User: The target is a PAAR domain-containing protein: MSKSVVRIGDYCMEAIPHFCITGSMNVSINNKPICCQGDSFTEARVLTNGSKTVFVNGYGVGRVGDQVSCGSKITSGSPNVFCS

The starting antibody Fv, with its heavy (HC) and light (LC) chains each numbered sequentially, is: VH: QVQLVESGGGVVRPGRSLRLSCAASGFTFSDYALNWVRQAPGKGLEWVAYISTGGIPTYYRDSVKGRFTISRDDSKNTLYLQMNSLRTEDTAVYYCARLHLFEVRPGITAKSFDVWGLGTTVTVSS VL: DIVMTQSPLSLSVTPGEPASISCRSSQSLLNSPGYNNLDWYLQKPGHSPQLLIYLVSKRLSGVPDRFSGSGSGTEYTLKISRVEAEDVGVYYCMQISRKSATFGQGTKLEIK

Predicted complex (target, then binder):
Amino acid sequence: MSKSVVRIGDYCMEAIPHFCITGSMNVSINNKPICCQGDSFTEARVLTNGSKTVFVNGYGVGRVGDQVSCGSKITSGSPNVFCS
Amino acid sequence: QVQLVESGGGVVRPGRSLRLSCAASGFTFSDYALNWVRQAPGKGLEWVAYISTGGIPTYYRDSVKGRFTISRDDSKNTLYLQMNSLRTEDTAVYYCARLHLFEVRPGITAKSFDVWGLGTTVTVSS
Amino acid sequence: DIVMTQSPLSLSVTPGEPASISCRSSQSLLNSPGYNNLDWYLQKPGHSPQLLIYLVSKRLSGVPDRFSGSGSGTEYTLKISRVEAEDVGVYYCMQISRKSATFGQGTKLEIK
């Protein structure tokens, strides 16, 4: 199942959304740093899951549907870059 | 015409502060991540700090973390490096450098330092 | 941090002859989807560094075709097929990783 790749500024949906605020210095998706497992979100949250098949710098690439440490899932991602 | 010009270097004693500036022209400044790279006299290149588009995230080499702060003012097309608690080992020519986006695949880019300034010299000595 | 090790650190070449510079990384630079983020820079005497090769093997516009890059994983090579006087300077390999960038020590190229 292909899922949109997560970048800086992508978010989970809650009453108060959380946004990815760290990303990889070396790889950008749609001109925004790619967000991978272990990257930070606002309010001290982190991306807890990522792709098990696609890695950047040894970390699984974040996708729509992956979980943030607040318990919410990512709902925003690249309109045209996907991975499994 | 794409140009980066550093300023603010000088001679200071250990423990003091300096603020470097890098004025950009000829491109849309806000579209680019920017860096400081330094070169001690007679030595190789050493990456110092990174700032992304929009000002976040920032990253630093370990030896300057907590002492140096990179920042940008997109309204002035200017990159800054605030250097506090300077040490003799910080003596170097400081370059600003732009990270250009090179397409690897549709929607995926890698980055390289395609434009460099002329450098500004910082000397830290007693 | 990823350590970049260049070899040789200095070479002296007769004009018109080839030169070869190696760069080894302490970790693989290969990313999914299967590319390497490795650059080569030249710093001519008295000048700022300039980008020559990006993504291992791609020449920046205006860089002569006598420059070529190759490699993968942990081992990378810059070749100059026929060295010219304007090629003198210090060559650096460089990688950018998640939160840092690292240069090799530099290779000084001189003309005999």

All structures and changes in binding here are predictions, not measurements.

What happens with HC Tyr50→Asn and LC Ser32→Thr together?

Model: HC Tyr50, in CDR-H2, rests against target Met25. LC Ser32, in CDR-L1, touches target Val54 and Phe55 and hydrogen-bonds to the latter's backbone. The pair is predicted to be deleterious, so the starting design remains the parent. No reliable binding mode emerges, and neither replacement can be singled out.

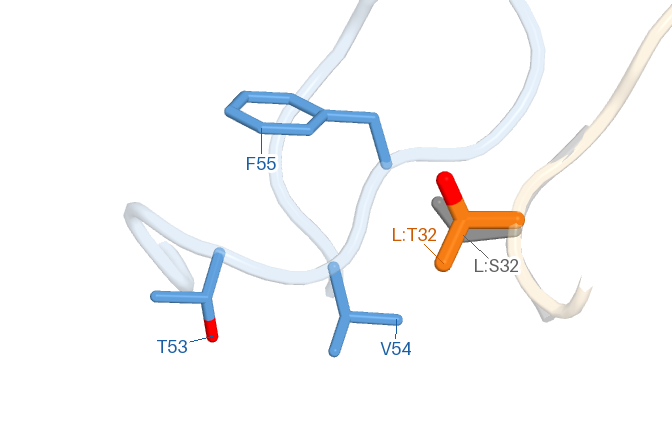
LC Ser32→Thr beside target Thr53, Val54 and Phe55, with the old side chain gray, the new one orange and target residues blue. Only one of the repeated predictions is pictured each time, with dashes for its possible hydrogen bonds; a bond that most other predictions lack is treated as absent in the text.

User: What about HC Leu101→Ile?

Model: This CDR-H3 leucine lies against target Asn31. The replacement is predicted to be neutral, and the parent stays. Isoleucine only grazes that asparagine, suggesting that the contact contributes little.

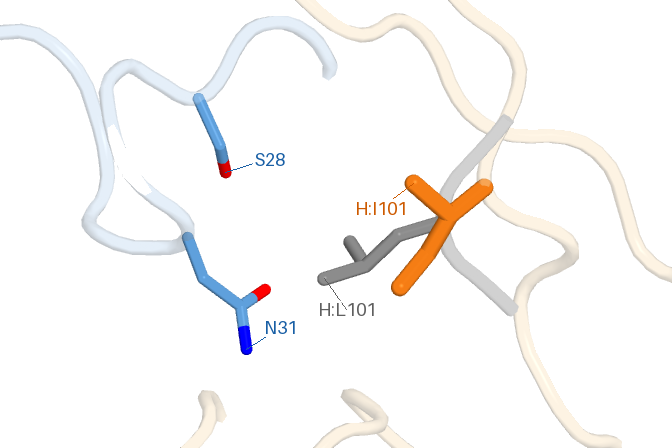
HC Leu101→Ile near target Ser28 and Asn31.

User: And HC Ile56→Phe?

Model: HC Ile56, in CDR-H2, contacts target Ile21. Phenylalanine is predicted to stabilize the complex, and this mutant becomes the parent. The ring meets the same isoleucine, perhaps covering its nonpolar surface more fully. Elsewhere, LC Arg98 gains a hydrogen bond to the backbone of target Gln37.

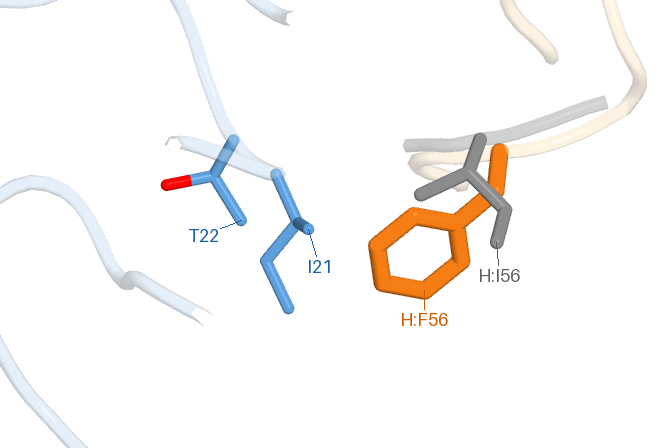
HC Ile56→Phe beside target Ile21 and Thr22.

User: How does LC Asn31→Asp with LC Ser97→Asn fare?

Model: LC Asn31, in CDR-L1, hydrogen-bonds to the backbone of target Asn57, while LC Ser97, in CDR-L3, brushes target Met25, Asn26 and Asn57. The combination is predicted to be strongly damaging and is dropped. Its bound structure is uncertain. Aspartate's side chain cannot donate a hydrogen bond, which may matter, but the two effects are not separated.

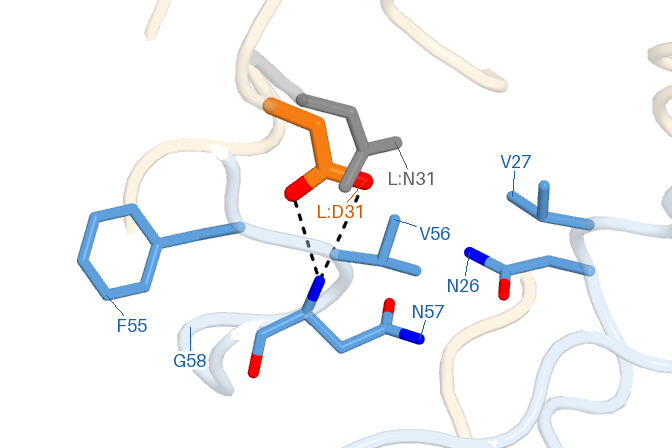
LC Asn31→Asp near target Asn26, Val56 and Asn57.

User: What of LC Asn31→Val with LC Ile96→Asn?

Model: LC Asn31 has that same bond to target Asn57. LC Ile96, in CDR-L3, sits against target Met25 and Asn26, its backbone bonding to the latter. This mutant is predicted to destabilize the complex severely, so the parent stands. The model cannot place it reliably. Losing either a polar side-chain bond or nonpolar packing could be responsible.

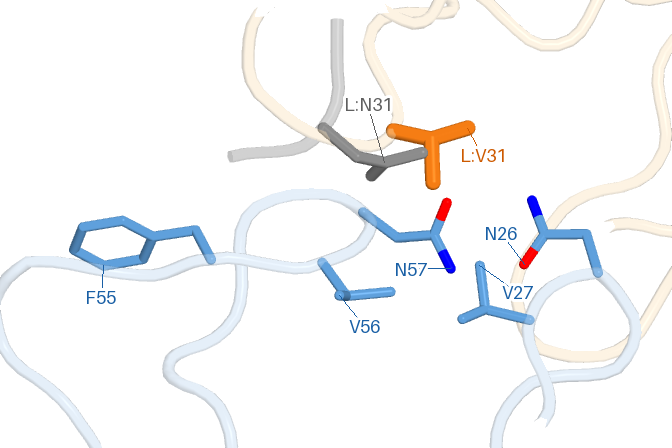
LC Asn31→Val near target Val27, Val56 and Asn57.

User: What does HC Tyr50→Met do?

Model: The tyrosine presses against target Met25. Methionine is predicted to be deleterious and is not kept. It still reaches that residue, and new contacts appear elsewhere, including HC Pro57 with target Pro33, although LC Arg98 loses its bond to target Gln37. A rigid aromatic ring may support target Met25 better than a flexible chain does.

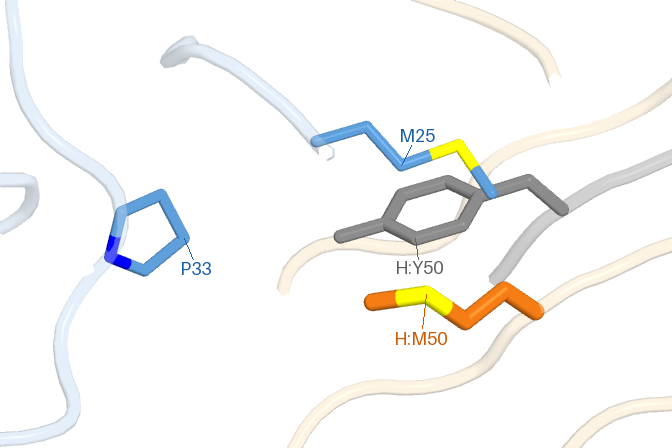
HC Tyr50→Met beside target Met25 and Pro33.

User: How about HC Thr109→Ser?

Model: This CDR-H3 threonine forms a backbone-to-backbone hydrogen bond with target Ser28. The replacement is predicted to be beneficial and joins the parent. Serine makes the same bond, so the contacts do not explain the gain.

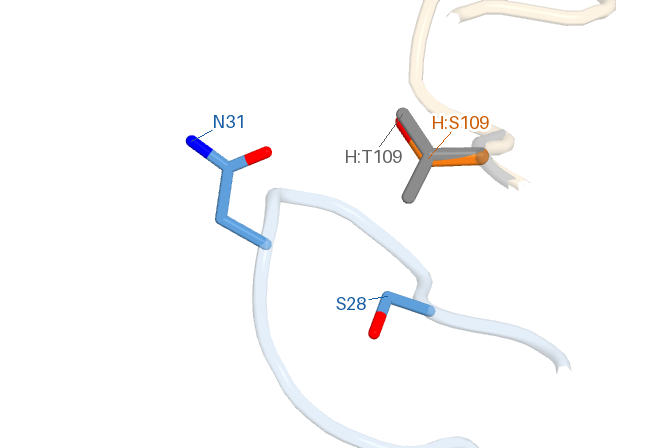
HC Thr109→Ser near target Ser28 and Asn31.

User: And LC Ile96→Ser?

Model: The isoleucine lies against target Met25 and Asn26 and bonds to the latter through its backbone. Serine is predicted to be highly deleterious, leaving the parent unchanged. The hydrogen bond survives, but the packing disappears, and contacts shift at HC Lys111 and LC Arg98. Nonpolar bulk seems important here, which also fits the mutant carrying asparagine.

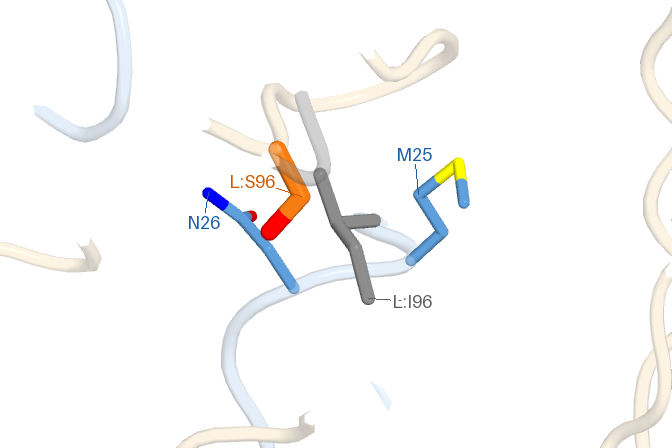
LC Ile96→Ser beside target Met25 and Asn26.

User: What comes of HC Val104→Ile?

Model: This CDR-H3 valine has no lasting contact with the target. The replacement is predicted to be neutral and is not adopted. Isoleucine makes none either, so its extra carbon probably has nothing to engage.

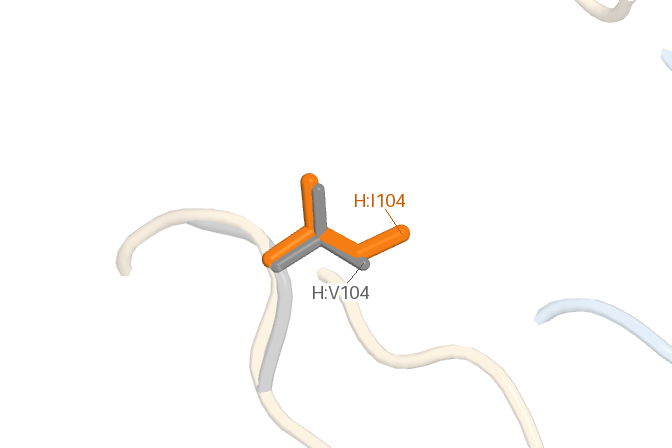
HC Val104→Ile, with no target residue close enough to draw.

User: And LC Leu60→Phe?

Model: LC Leu60, in CDR-L2, lies away from the interface. Phenylalanine is predicted to be tolerated without benefit, so the parent stays. The larger side chain likewise finds no steady partner on the target.

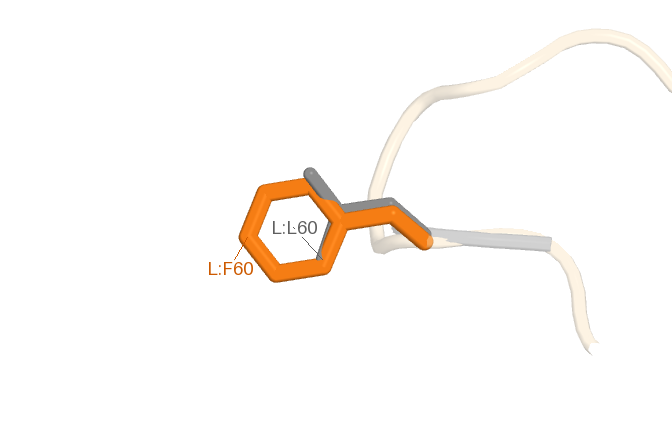
LC Leu60→Phe, with no target residue near enough to show.

User: What happens with LC Pro33→Phe?

Model: This CDR-L1 proline only skims target Phe55. The mutant is predicted to be advantageous and becomes the parent. The new ring settles among target Val27, Ile29, Ile34, Val54, Val56 and Val61, probably burying a hydrophobic patch that proline leaves unfilled. LC Asn31 loses its bond to target Asn57, while LC Arg98 gains one to that residue through its backbone and also touches target Ser24.

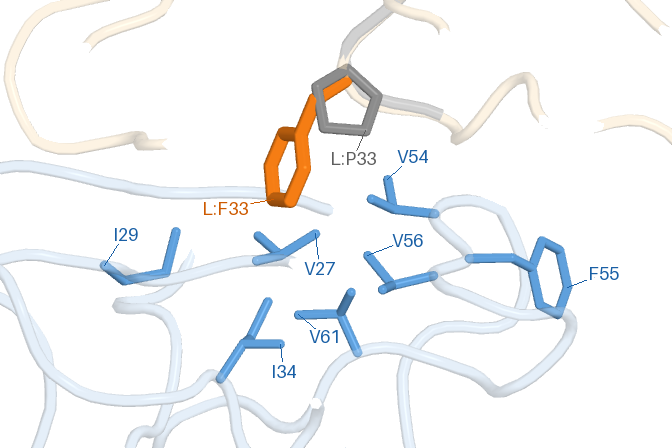
LC Pro33→Phe with target Val27, Ile29, Ile34, Val54, Phe55, Val56 and Val61.

User: What about LC Phe33→Tyr?

Model: The phenylalanine occupies that cluster of target valines and isoleucines. Tyrosine is predicted to destabilize the complex, so phenylalanine remains. Only the contacts with target Val54 and Val56 persist. The added hydroxyl is probably hard to fit, or costly to strip of water, in such nonpolar surroundings.

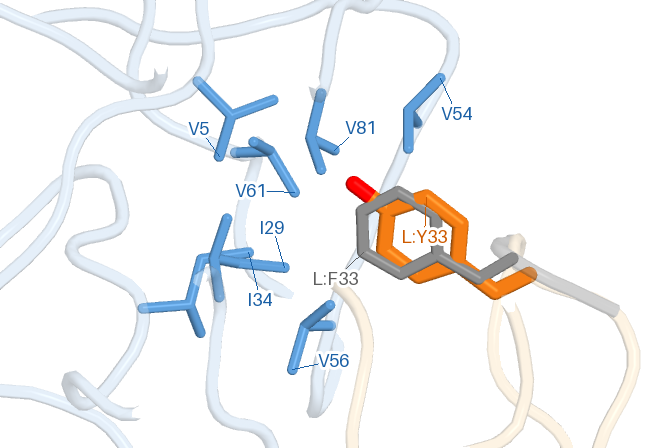
LC Phe33→Tyr near target Ile29, Ile34, Val54, Val56 and Val61.

User: How does HC Pro57→Val with LC Lys99→Pro compare?

Model: HC Pro57, in CDR-H2, rests on target Ile8 and Thr22, and LC Lys99, in CDR-L3, grazes target Met25. Together the replacements are predicted to be severely damaging, and neither is kept. Both new residues make only glancing contact. HC Phe56 leaves target Ile21, and LC Arg98 loses its bonds to the backbones of target Met25 and Gln37. Removing one proline or adding another could each reshape a binding loop.

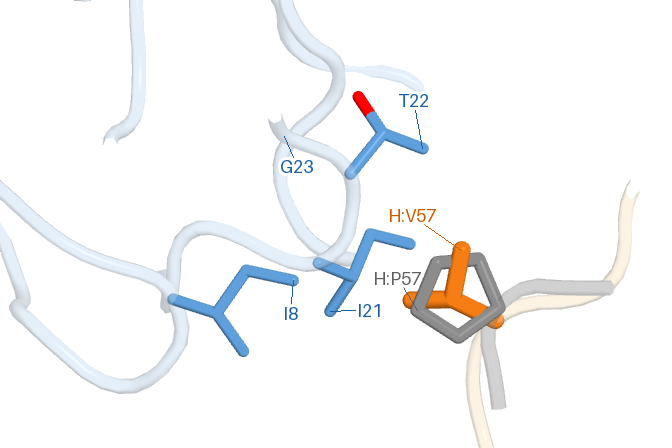
HC Pro57→Val near target Ile8, Ile21 and Thr22.

User: And HC Ile108→Thr with LC Arg98→Lys?

Model: HC Ile108, in CDR-H3, touches target Ile29 and Val81. LC Arg98, in CDR-L3, forms a salt bridge with target Asp39, lies against Ser24, Asn57 and Tyr59, and hydrogen-bonds to Met25, Gln37 and Asn57. The pair is predicted to be neutral, so the parent is retained. Threonine keeps only target Ile29, and contacts thin at HC Pro57, LC Ser32 and LC Phe33. Lysine loses target Gln37 but adds Cys36 and preserves the salt bridge, suggesting that either positive side chain can serve.

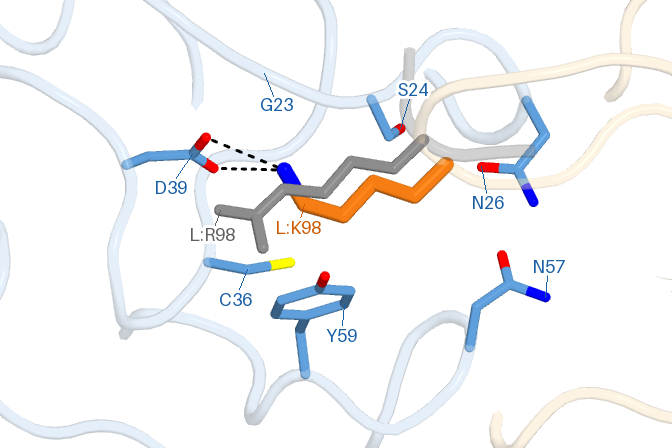
LC Arg98→Lys among target Ser24, Cys36, Asp39, Asn57 and Tyr59.

User: What of HC Pro57→Met with HC Ile108→Tyr?

Model: The proline contacts target Ile8 and Thr22, and the isoleucine target Ile29 and Val81. This mutant is predicted to be deleterious and is set aside. Methionine adds target Gly23 and Pro33, while tyrosine trades target Val81 for Val27. LC Phe33 loses target Val27 and Ile29, so tyrosine may compete for its patch, though the methionine could also be responsible.

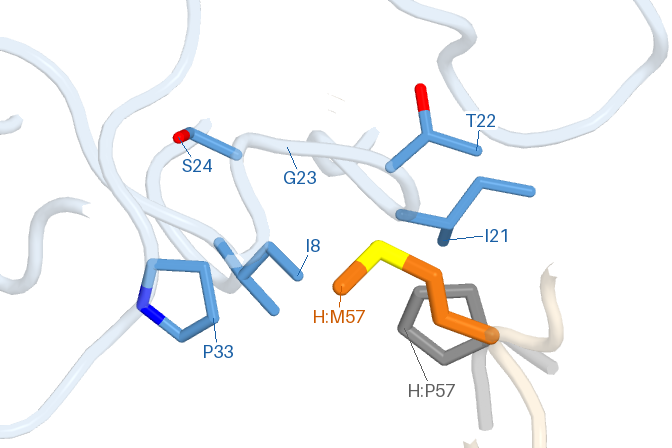
HC Pro57→Met beside target Ile8, Thr22, Gly23 and Pro33.

User: How about HC Lys111→Ser with LC Lys99→Arg?

Model: HC Lys111, in CDR-H3, lies along target Met25 and hydrogen-bonds to its backbone and to target Ser28. LC Lys99 just brushes target Met25. The pair is predicted to stabilize the complex, and both enter the parent. Serine keeps the bond to that methionine's backbone, and HC Leu101 now touches target Ser28. Arginine hydrogen-bonds to target Thr22 and forms a salt bridge with Asp39. Its longer reach plausibly helps, but neither replacement is assessed alone.

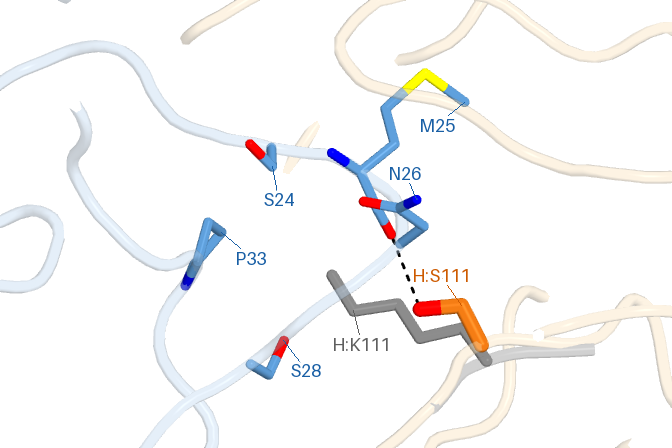
HC Lys111→Ser near target Met25, Asn26 and Ser28.

User: What happens with LC Phe33→Gln and LC Arg98→Gln?

Model: The phenylalanine fills the hydrophobic patch, and the arginine pairs with target Asp39 while lying against Ser24, Asn57 and Tyr59. The combination is predicted to be damaging, so the parent stands. LC Gln33 merely grazes target Val54. LC Gln98 retains the packing but loses the salt bridge and the bond to target Gln37. Lost nonpolar burial, lost charge pairing or both could explain the result.

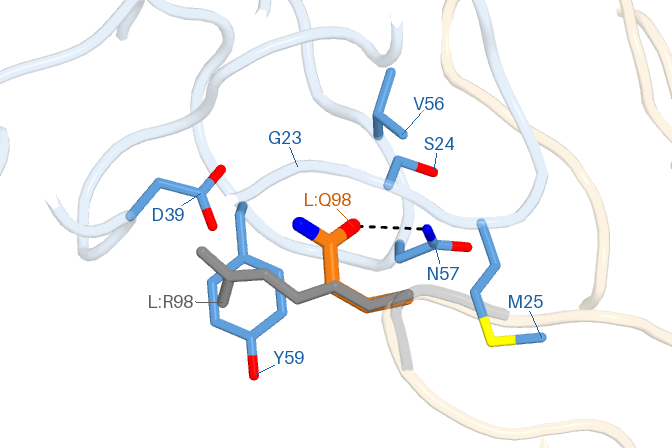
LC Arg98→Gln among target Ser24, Met25, Asp39, Asn57 and Tyr59.

User: Which design is best overall?

Model: It carries HC Ile56→Phe, HC Thr109→Ser, HC Lys111→Ser, LC Pro33→Phe and LC Lys99→Arg, a set predicted to be strongly beneficial relative to the start. Its sequence is: VH: QVQLVESGGGVVRPGRSLRLSCAASGFTFSDYALNWVRQAPGKGLEWVAYISTGGFPTYYRDSVKGRFTISRDDSKNTLYLQMNSLRTEDTAVYYCARLHLFEVRPGISASSFDVWGLGTTVTVSS VL: DIVMTQSPLSLSVTPGEPASISCRSSQSLLNSFGYNNLDWYLQKPGHSPQLLIYLVSKRLSGVPDRFSGSGSGTEYTLKISRVEAEDVGVYYCMQISRRSATFGQGTKLEIK

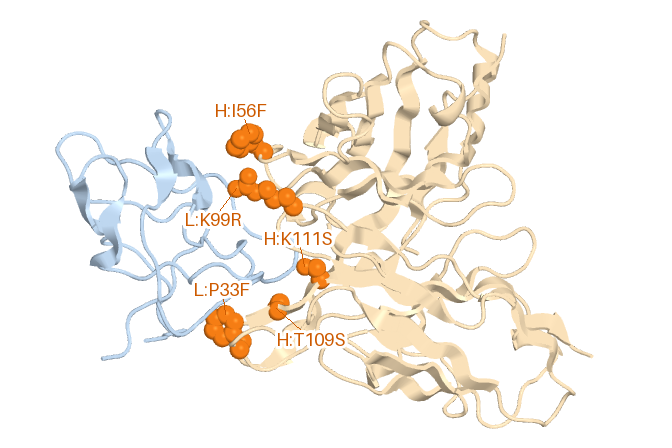
The whole final complex, with the target pale blue, the binder pale orange and side chains that differ from the start as orange spheres.

User: What does this target want from a binder?

Model: The predictions favor nonpolar side chains matched to the target's nonpolar surfaces. LC Phe33 fills the patch around target Val27, Ile34 and Val54, and HC Phe56 covers target Ile21, with HC Pro57 alongside. Target Met25 is surrounded by HC Trp47, HC Tyr50, HC Tyr59 and LC Ile96.

Among polar contacts, they favor positive residues at LC 98 and probably LC 99, facing target Asp39. Hydrogen bonds to the target's backbone come from LC Ser32, LC Arg98, HC Tyr59, HC Gly107, HC Ser109 and HC Ser111, with small side chains sufficing at those last three positions.

They argue against small or polar residues at LC 96, a polar group at LC 33 and giving up the ring at HC 50. On the less certain evidence of paired replacements, they also discourage changing LC Asn31 or HC Pro57, enlarging HC 108, removing the charge at LC 98 or placing proline at LC 99.